# Designing a nanobody against a Paenibacillus lipase-type protein

The nanobody covers a patch of loops and helices on a fungal lipase-type domain-containing protein from Paenibacillus. This surface mixes aromatic and aliphatic side chains with charged groups and exposed backbone.

Target sequence: MTIASNRAIQLAAIVYQAIRQYNNNGKFKLPPGYKLAAVLGSKEVPYLGFILESGKSIVIALRGTAAVSELKRDLQFDQIPFPFVRNAGLTHRGFTELYASALREPIMSYLNKASPKKRLYLAGHSIGGSLVTLCALDLVYHTPFKQPVVYTFGAPKAGNPDFVRQFNRRIKHSTHIANRYDFVPLLPPSFDKTVYRHVRYRYLIRFQNKGLRGSHSIKSYYKELVRRRAGRSRPYYNGSPKGLLSAP

Starting nanobody: QVQLVESGGGLAQAGGSLRLSCAASGRISSNWAMAWFRQPPGKEREFVAAGIKPFDMKYYADSVKGRFTISRDNAKNTVYLQMNSLKPEDTAVYYCAAKNLTHDTDSRYFSYWGQGTQVTVSS

Here is the predicted structure of the unmutated complex.
Amino acid sequence: MTIASNRAIQLAAIVYQAIRQYNNNGKFKLPPGYKLAAVLGSKEVPYLGFILESGKSIVIALRGTAAVSELKRDLQFDQIPFPFVRNAGLTHRGFTELYASALREPIMSYLNKASPKKRLYLAGHSIGGSLVTLCALDLVYHTPFKQPVVYTFGAPKAGNPDFVRQFNRRIKHSTHIANRYDFVPLLPPSFDKTVYRHVRYRYLIRFQNKGLRGSHSIKSYYKELVRRRAGRSRPYYNGSPKGLLSAP
Amino acid sequence: QVQLVESGGGLAQAGGSLRLSCAASGRISSNWAMAWFRQPPGKEREFVAAGIKPFDMKYYADSVKGRFTISRDNAKNTVYLQMNSLKPEDTAVYYCAAKNLTHDTDSRYFSYWGQGTQVTVSS
């Protein structure tokens, strides 16, 4: 069992606290050794997540439960040129606009003042996973943090093959965990001239709980990752014979 | 094996309405995308609308958003396209298409297609 399994479990637990923050009027449980550096969101979309800071690390964690509901009616497959990095392909319009309006400025402002010697982690669930994927590429061009570590859980696809190529070239440490029975990572589907692809590295795990929500929730992802570490099982994943969470 | 049969096409006046149906045979289950495409005269086929089960996710091209509604009757294994406020630009052959998302998450292609139904909108 690799050290990456513990990192994925810790980041899933931290992302779970972003959902608790949303559900409990800003209250959540800080991990030991971390302080709350910023609350992320806007008046229109409060409590999207937070920035935590320790002596050695910065964690940006984004939730996604309400974002999935917002996709249901009005998710267009529309793509726009990624506005924050030249020649970086096309990204999902809605995710890009939400990142731009609610997240970008506070994140960039914080990171450009923070110590660049700290390890930067980005973690997100569902829509929050796609938002940290966009953020990761943006920040490597616009902050001193050139090697962020990205984890996502049940995230939809964020952009087209050109975006994926640019992300994969610049982001070396990226782990995208998807449950086989979770429908959300299948979205948006590619249609005819509009193509969506996942960034690397994708890891498929398998668990099936009651209802589709039970197969998608960050709590279920966390519990399954804990179970797999305790059982020492190898997850089934796309494109690599390595075990679950073999992050570089 | 899945077969798709469209119906409900025909002639409408601008501002009018039509409802297209797509009856599916064979095994259609929860993780299928069902979609409508159209091919205007002399132009390439283009996306119109798609419905994804679960969560009742619906997607529309900008040119039809607010005017067209996709819906699904699971008991009849049928997908509908309600077309309101029709314009001459909506004149096309309309195709129903289907794709099993469990097996095909990244391909832009749909695996199953109907033969199409003509919609003509006069000025």
């Amino acid at each position: 069992m690799t050290i990456a399994s513990n990192r994925a479990i810790q980041l899933a637990a931290i992302v779970y606290q972003a959902i608790r923050q949303y559900n409990n009027n800003g209250k959540f449980k800080l991990p030991p050794g971390y302080k709350l550096a910023a609350v992320l969101g806007s008046k229109e979309v409060p409590y999207l997540g937070f920035i935590l800071e320790s002596g050695k690390s910065i964690v940006i964690a984004l939730r996604g439960t309400a974002a999935v509901s917002e996709l249901k009616r009005d998710l267009q497959f529309d793509q726009i040129p990624f506005p924050f990095v030249r020649n970086a392909g096309l990204t999902h319009r809605g995710f890009t606009e939400l990142y731009a309006s609610a997240l970008r400025e506070p994140i960039m402002s914080y990171l450009n003042k923070a110590s660049p010697k700290k390890r930067l982690y980005l973690a997100g669930h569902s829509i929050g996973g796609s938002l940290v994927t966009l953020c990761a590429l943006d920040l490597v061009y616009h902050t001193p943090f050139k090697q962020p570590v990205v984890y996502t859980f049940g995230a939809p696809k964020a952009g087209n093959p050109d975006f994926v190529r640019q992300f994969n070239r610049r982001i070396k440490h990226s782990t995208h965990i998807a449950n086989r029975y979770d429908f959300v990572p299948l979205l948006p589907p590619s249609f005819d001239k509009t193509v969506y692809r996942h960034v690397r590295y994708r890891y498929l795990i398998r668990f099936q709980n009651k209802g589709l929500r039970g197969s998608h929730s960050i709590k279920s992802y966390y519990k399954e990752l804990v179970r797999r570490r305790a059982g020492r099982s190898r997850p089934y994943y796309n494109g690599s014979p390595k075990g679950l969470l073999s992050a570089p | 094996q899945v077969q798709l049969v469209e119906s409900g096409g025909g002639l409408a006046q601008a501002g009018g309405s039509l409802r297209l149906s797509c009856a599916a045979s064979g095994r259609i289950s929860s993780n299928w995308a069902m979609a409508w495409f159209r091919q205007p005269p002399g132009k390439e086929r283009e996306f119109v609308a798609a419905g994804i089960k679960p969560f009742d996710m619906k997607y529309y091209a900008d040119s039809v958003k607010g005017r067209f509604t996709i819906s699904r009757d699971n008991a009849k294994n049928t997908v509908y396209l309600q077309m309101n406020s029709l314009k001459p630009e909506d004149t096309a052959v309309y195709y129903c298409a289907a794709k099993n998302l469990t097996h095909d998450t990244d391909s832009r292609y749909f695996s199953y297609w109907g033969q199409g139904t003509q919609v003509t909108v006069s000025s």

All structures are computed, and every verdict on binding comes from a predicted interface, not a measurement. Each mutant is made from the template, the best design up to that point. Residues are numbered sequentially along each chain, without an antibody numbering scheme. Mutations are always in the binder, whose binding loops are CDR1, CDR2 and CDR3.

## The binding loops around target F183 and F191

Problem: What happens with F55A and Y59R in CDR2, plus L101K in CDR3?

Solution: Predicted binding is weaker, and the template stays. Originally, binder F55 touches target V184 and L212, Y59 lies against target L75, Q76 and F191, and L101 meets target F183. Removing a ring and adding charges probably suits this greasy surface poorly, but the mutant cannot be placed reliably, so its contacts are unknown.

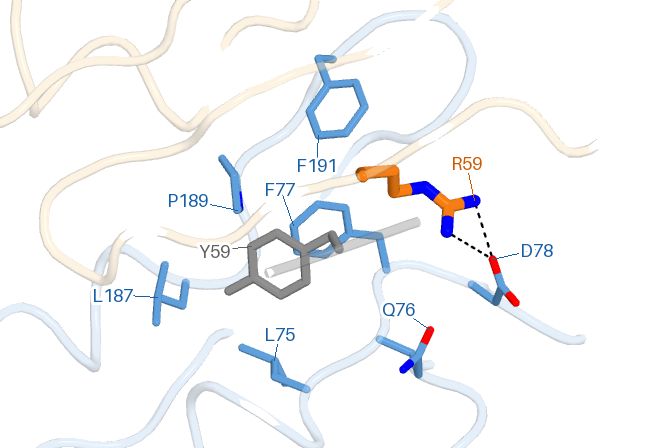
Y59R near target L75, Q76 and F191, with the old side chain gray, the new one orange and target residues blue. Each close-up shows one of several predicted models, with close polar atoms joined by dashes; the description keeps to bonds found in a majority of the models.

Problem: How does T102R in CDR3 fare?

Solution: The mutant is predicted to bind more tightly and becomes the template. Threonine only grazes target L186, whereas arginine rests against Y181 and L186 and hydrogen-bonds to the backbone of R180 and Y181. Its longer reach is the likely advantage.

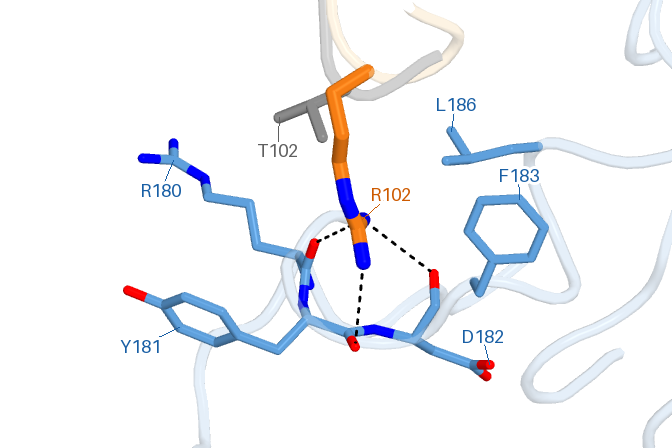
T102R beside target R180, Y181 and L186.

Problem: What follows from N31T in CDR1 with P54V in CDR2?

Solution: Predicted affinity increases, and both mutations are kept. Both positions still touch target F183, and T31 adds L186, perhaps helped by its methyl group. Binder K99 gains target F191, although binder M57, L101 and R102 lose some packing and R102 nears the like charge of target R180. Neither mutation can be credited alone.

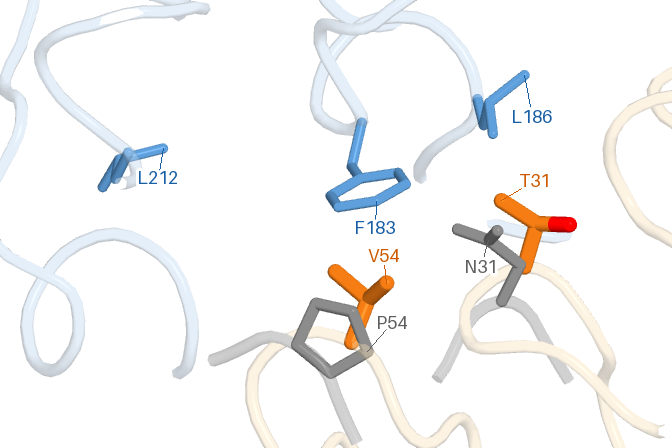
N31T and P54V with target F183, L186 and L212.

Problem: What do A33L in CDR1 and T105S and R108V in CDR3 do together?

Solution: They are expected to enhance affinity, and all are carried forward. Leucine extends position 33 from target F191 to P189 as well. S105 keeps the hydrogen bonds to target K157 and adds others to the backbone of L186 and S190. V108 gives up arginine's hydrogen bond to the target D192 backbone but lies along S190, F191 and D192. Together they may fit this loop more closely.

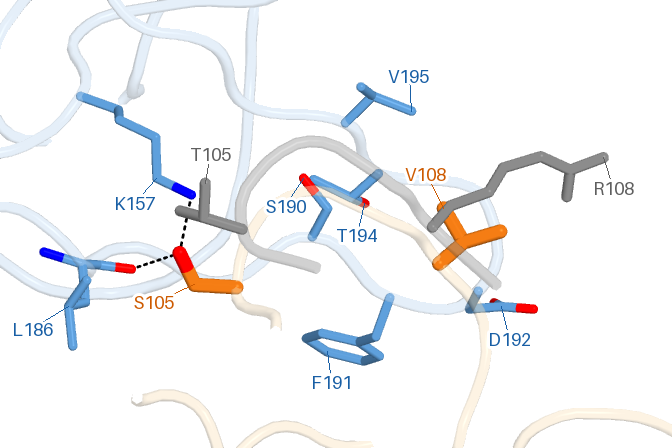
R108V and T105S among target K157, L186, S190, F191 and D192.

Problem: How does CDR3 respond to L101F, S105N and F110R?

Solution: Predicted binding is much weaker, so the mutant is set aside. The binder shifts, and position 101 trades target F183 for L186. N105 loses serine's hydrogen bonds to target K157, L186 and S190, while R110 loses the ring's contact with target F191. Neither finds a lasting partner, and either loss could contribute.

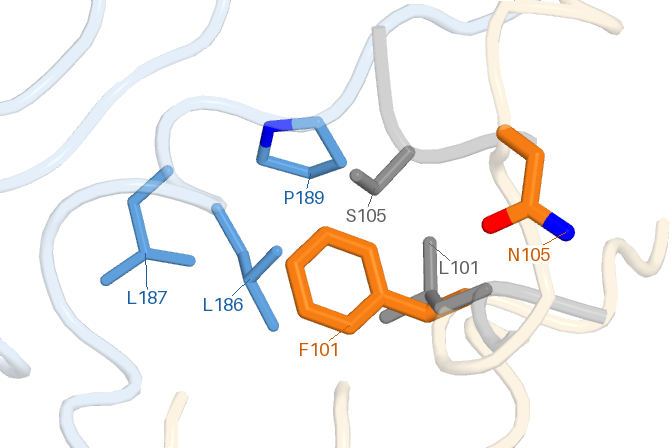
S105N and L101F near target L186, L187 and P189.

## CDR2 and its neighbours on the hydrophobic surface

Problem: What is the effect of F55G in CDR2?

Solution: It is predicted to destabilize the complex and is not kept. In this template, F55 sits against target L71 and L187. Glycine merely brushes K72 and F183, and binder T31 and L101 also lose target F183. Lost hydrophobic packing is the likely cost.

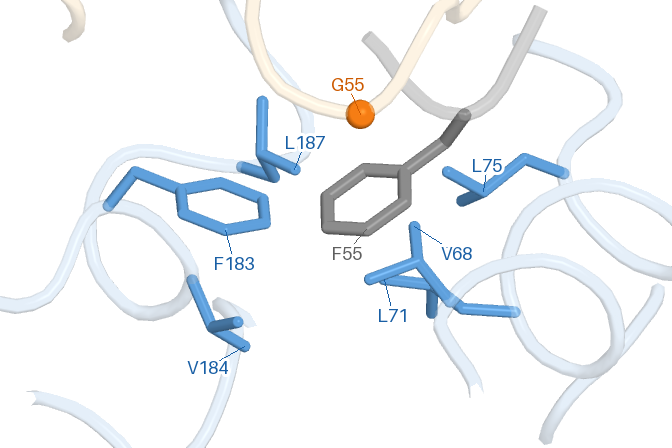
F55G with target L71, F183 and L187.

Problem: And what does F55D do at the same site?

Solution: Predicted affinity decreases, leaving the template unchanged. The short, charged aspartate makes only glancing contact with target K72 and forms no salt bridge. Like glycine, it gives up target L71 and L187, which suggests that the ring's nonpolar bulk matters.

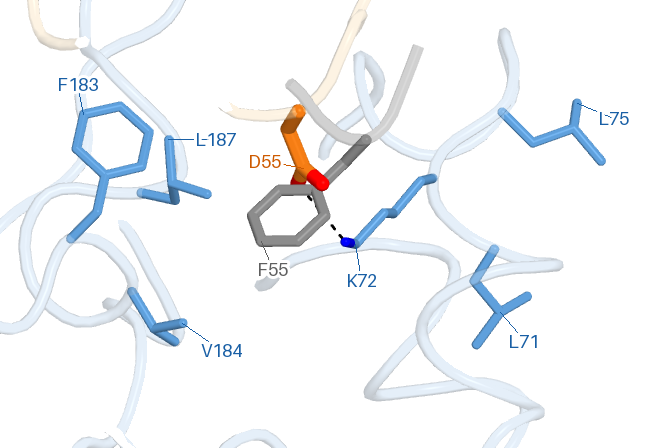
F55D with target L71, K72 and L187.

Problem: How does A50F in CDR2 affect the complex?

Solution: Predicted binding is about the same, and the template keeps alanine. The ring adds target F77 while retaining F191, but binder L33 and F110 lose F191, and binder K99 loses its hydrogen bond to target S190. The gains and losses may cancel.

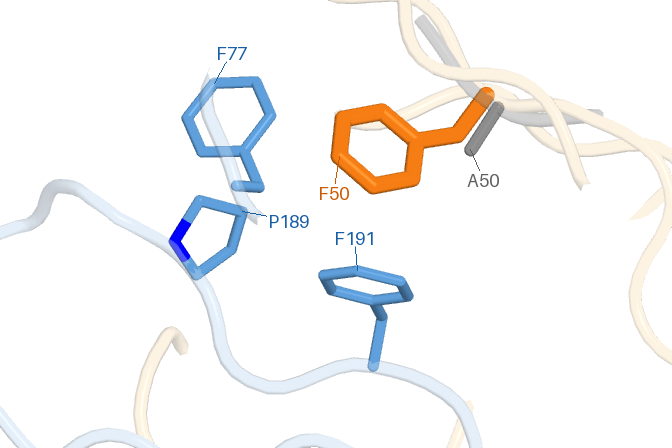
A50F beside target F77, P189 and F191.

Problem: What comes of V54I and F55K in CDR2 with S107P in CDR3?

Solution: The mutant is predicted to bind far more weakly and is dropped. It sits differently on the target, with I54 against target F183 and L212, and P107 against target V195 and R197. Position 55 leaves the target's leucines, and its new positive charge lies near target R213. Lost packing and repulsion are plausible causes, though no mutation is isolated.

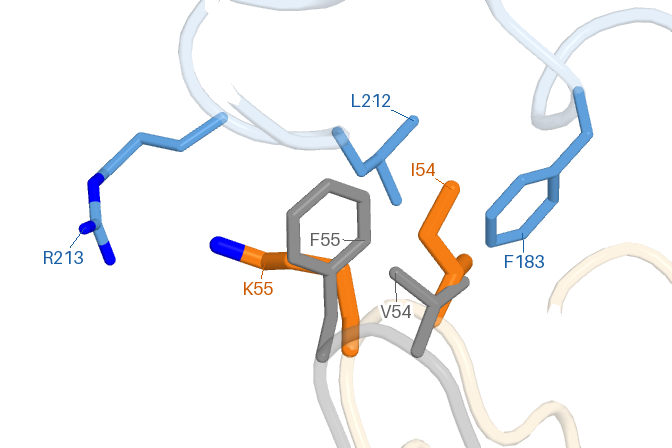
F55K and V54I near target F183, L212 and R213.

Problem: Where does V54Y in CDR2 leave the design?

Solution: Predicted affinity is essentially unchanged, so valine stays. Tyrosine keeps target F183 and also reaches L212. The site appears to have room for a ring without rewarding it.

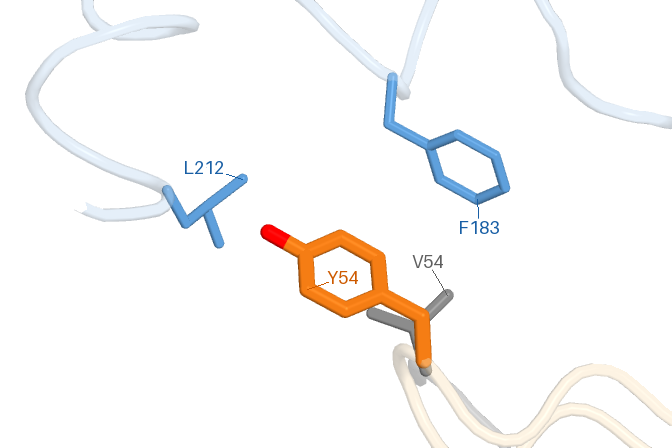
V54Y with target F183 and L212.

Problem: What happens when L33I in CDR1 accompanies Y59L in CDR2?

Solution: The pair is expected to reduce affinity sharply and is not adopted. Binder L33 contacts target P189 and F191, but isoleucine, which branches nearer the backbone, only skims P189. L59 retains target F77 and F191 but lacks tyrosine's hydrogen bond to D78. Either change may be responsible.

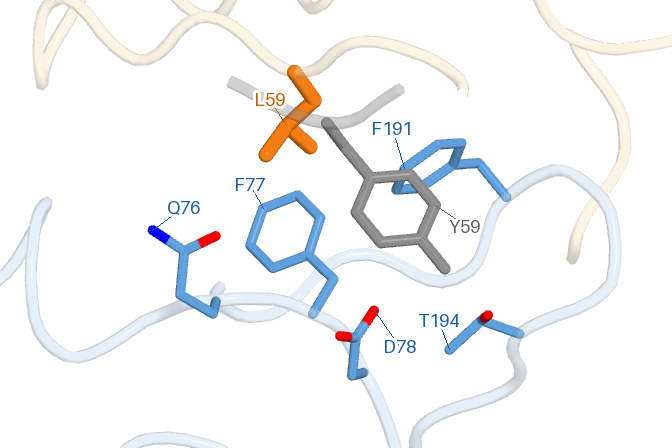
Y59L near target F77, D78 and F191.

## Around target K157, P189 and F191

Problem: What does S105F do in CDR3?

Solution: Predicted binding is weaker, and serine stays. Phenylalanine leans on target K157 and keeps its backbone hydrogen bond there, but loses the side-chain bond to K157 and the bonds to L186 and S190. Binder D106 also loses its bond to target S190. A bulky ring with no hydroxyl seems ill suited to this polar network.

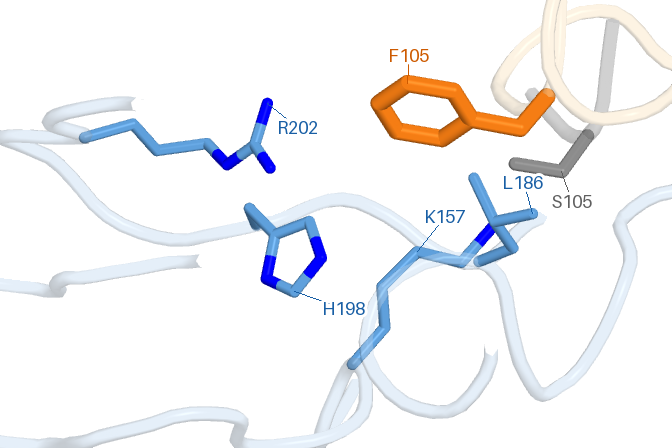
S105F with target K157, L186, H198 and R202.

Problem: How does I52Y in CDR2 compare with the template?

Solution: It is predicted to bind more weakly and is discarded. Isoleucine touches target P189, and tyrosine adds F183 and L187. Meanwhile binder V54 loses target F183, and binder R102 exchanges packing with target L186 for a hydrogen bond to the R180 backbone. The ring may displace its neighbours, but the contacts do not clearly explain the result.

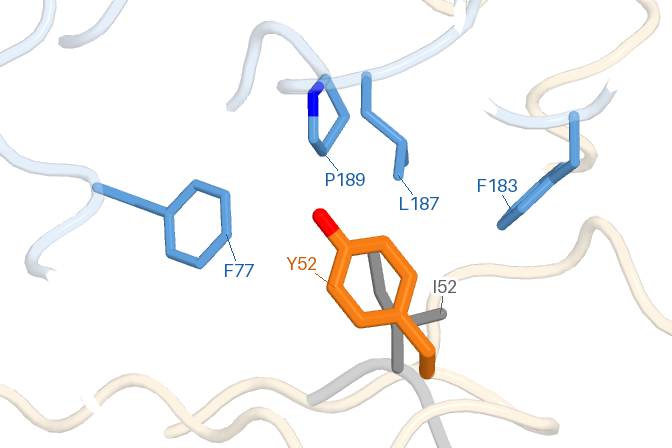
I52Y beside target F183, L187 and P189.

Problem: What results from I52L and Y59H in CDR2 with L101T in CDR3?

Solution: The combination is predicted to stabilize the complex and becomes the template. The mutated sites keep their packing partners on the target: P189 for L52, F77 and F191 for H59, and F183 and P189 for T101. Hydrogen bonds to target D78 and L186 disappear. However, binder L33 gains target F77, and binder D56 and M57 engage target Q76, so the benefit may be indirect.

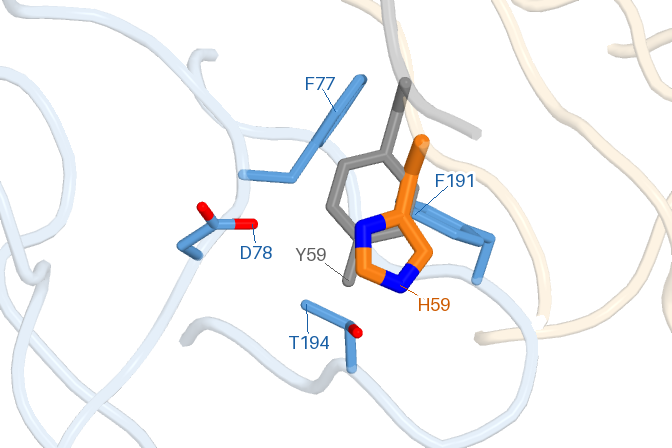
Y59H near target F77, D78 and F191.

Problem: How do T31E in CDR1 and L52G and F55L in CDR2 play out?

Solution: Predicted affinity decreases greatly, and the template stands. E31 has little contact left with target F183, G52 loses target P189, and L55 meets target V68 and L71 instead of L71 and L187. The binder shifts, and its D56 and M57 release target Q76. Thinning several hydrophobic contacts at once probably unsettles CDR2.

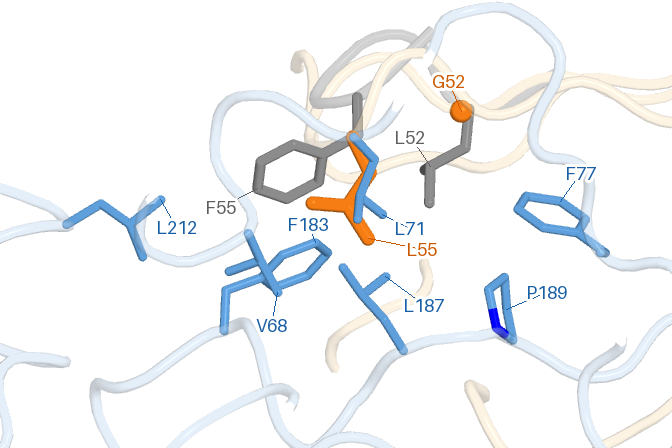
F55L and L52G among target V68, L71, L187 and P189.

Problem: What does S105F do in CDR3 of the present template?

Solution: It is expected to reduce affinity and is not retained. This time the ring lies against target F183, L186, L187 and P189, and the backbone bonds to K157 and S190 survive. Yet serine's side-chain bond to target K157 is lost, as is binder D56's bond to target Q76. Extra packing apparently cannot replace the hydroxyl.

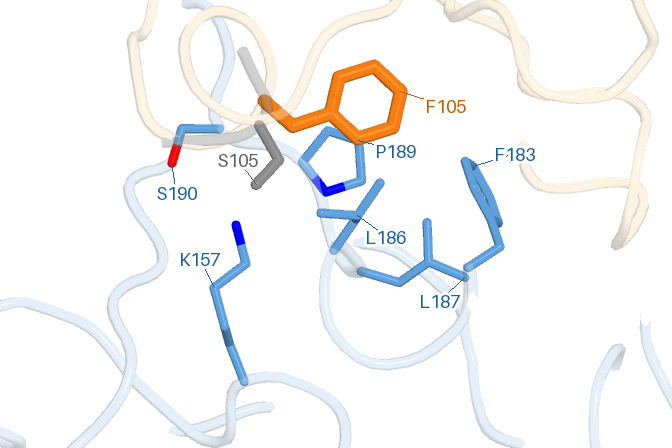
S105F with target K157, F183, L186 and P189.

Problem: What is the outcome of L33I in CDR1 with V108Y in CDR3?

Solution: Predicted binding is far weaker, and neither mutation is kept. I33 holds target F77 and F191 but loses P189, while Y108 keeps target F191 and D192 and adds S190. These modest changes hardly explain so large a drop. Both mutants containing L33I fare badly, which casts suspicion on it, but it is never tested alone.

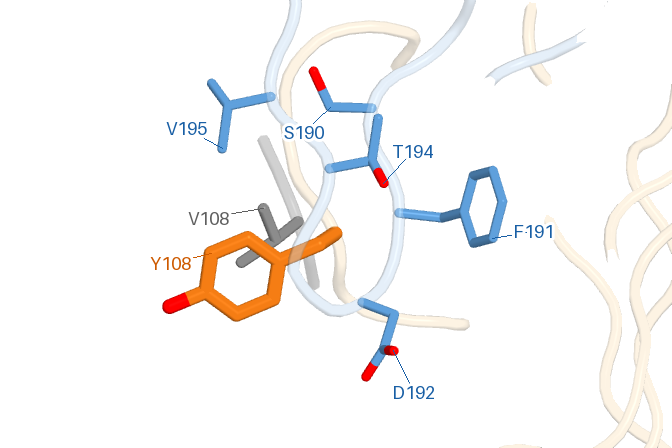
V108Y beside target S190, F191 and D192.

## The whole interface

The best design carries N31T, A33L, I52L, P54V, Y59H, L101T, T102R, T105S and R108V. It is predicted to bind far more tightly than the starting nanobody, and its interface is modelled with confidence.

Final sequence: QVQLVESGGGLAQAGGSLRLSCAASGRISSTWLMAWFRQPPGKEREFVAAGLKVFDMKHYADSVKGRFTISRDNAKNTVYLQMNSLKPEDTAVYYCAAKNTRHDSDSVYFSYWGQGTQVTVSS

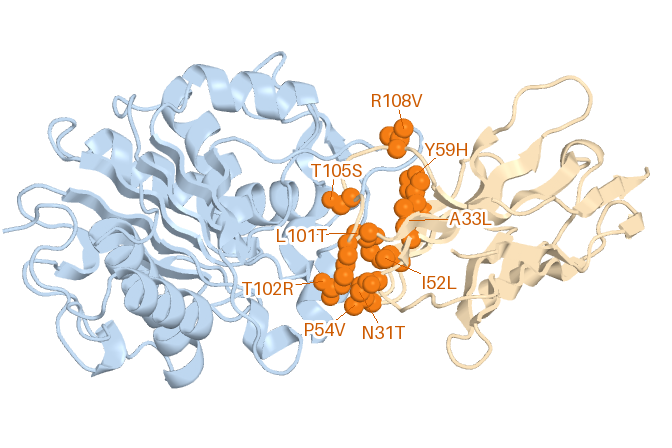
The final complex, with the target pale blue, the binder pale orange and side chains that differ from the start as orange spheres.

The predictions favor a binder that covers the target's hydrophobic residues and hydrogen-bonds to the loops beside them. Binder L33, F47, A50, H59, V108 and F110 surround target F191, while T31, V54, T101 and R102 cover target F183. Binder F55 supplies a ring for target L71 and L187, and an aliphatic residue at 52 meets target P189.

For polar contacts, they favor a small hydroxyl-bearing residue at binder position 105, bonded to target K157, alongside binder D106, which forms a salt bridge with the same lysine. Arginine at 102 is the only gain shown in isolation, although its early hydrogen bonds give way to packing in the final model. The other retained mutations are supported only as groups.

The predictions argue against small or charged replacements for F55, tyrosine at 52 and phenylalanine at 105, and, less certainly, isoleucine at 33. Rings at 50 and 54 are tolerated but bring no predicted gain in affinity, so a larger side chain is best judged by what happens to its neighbours as well as by what it touches.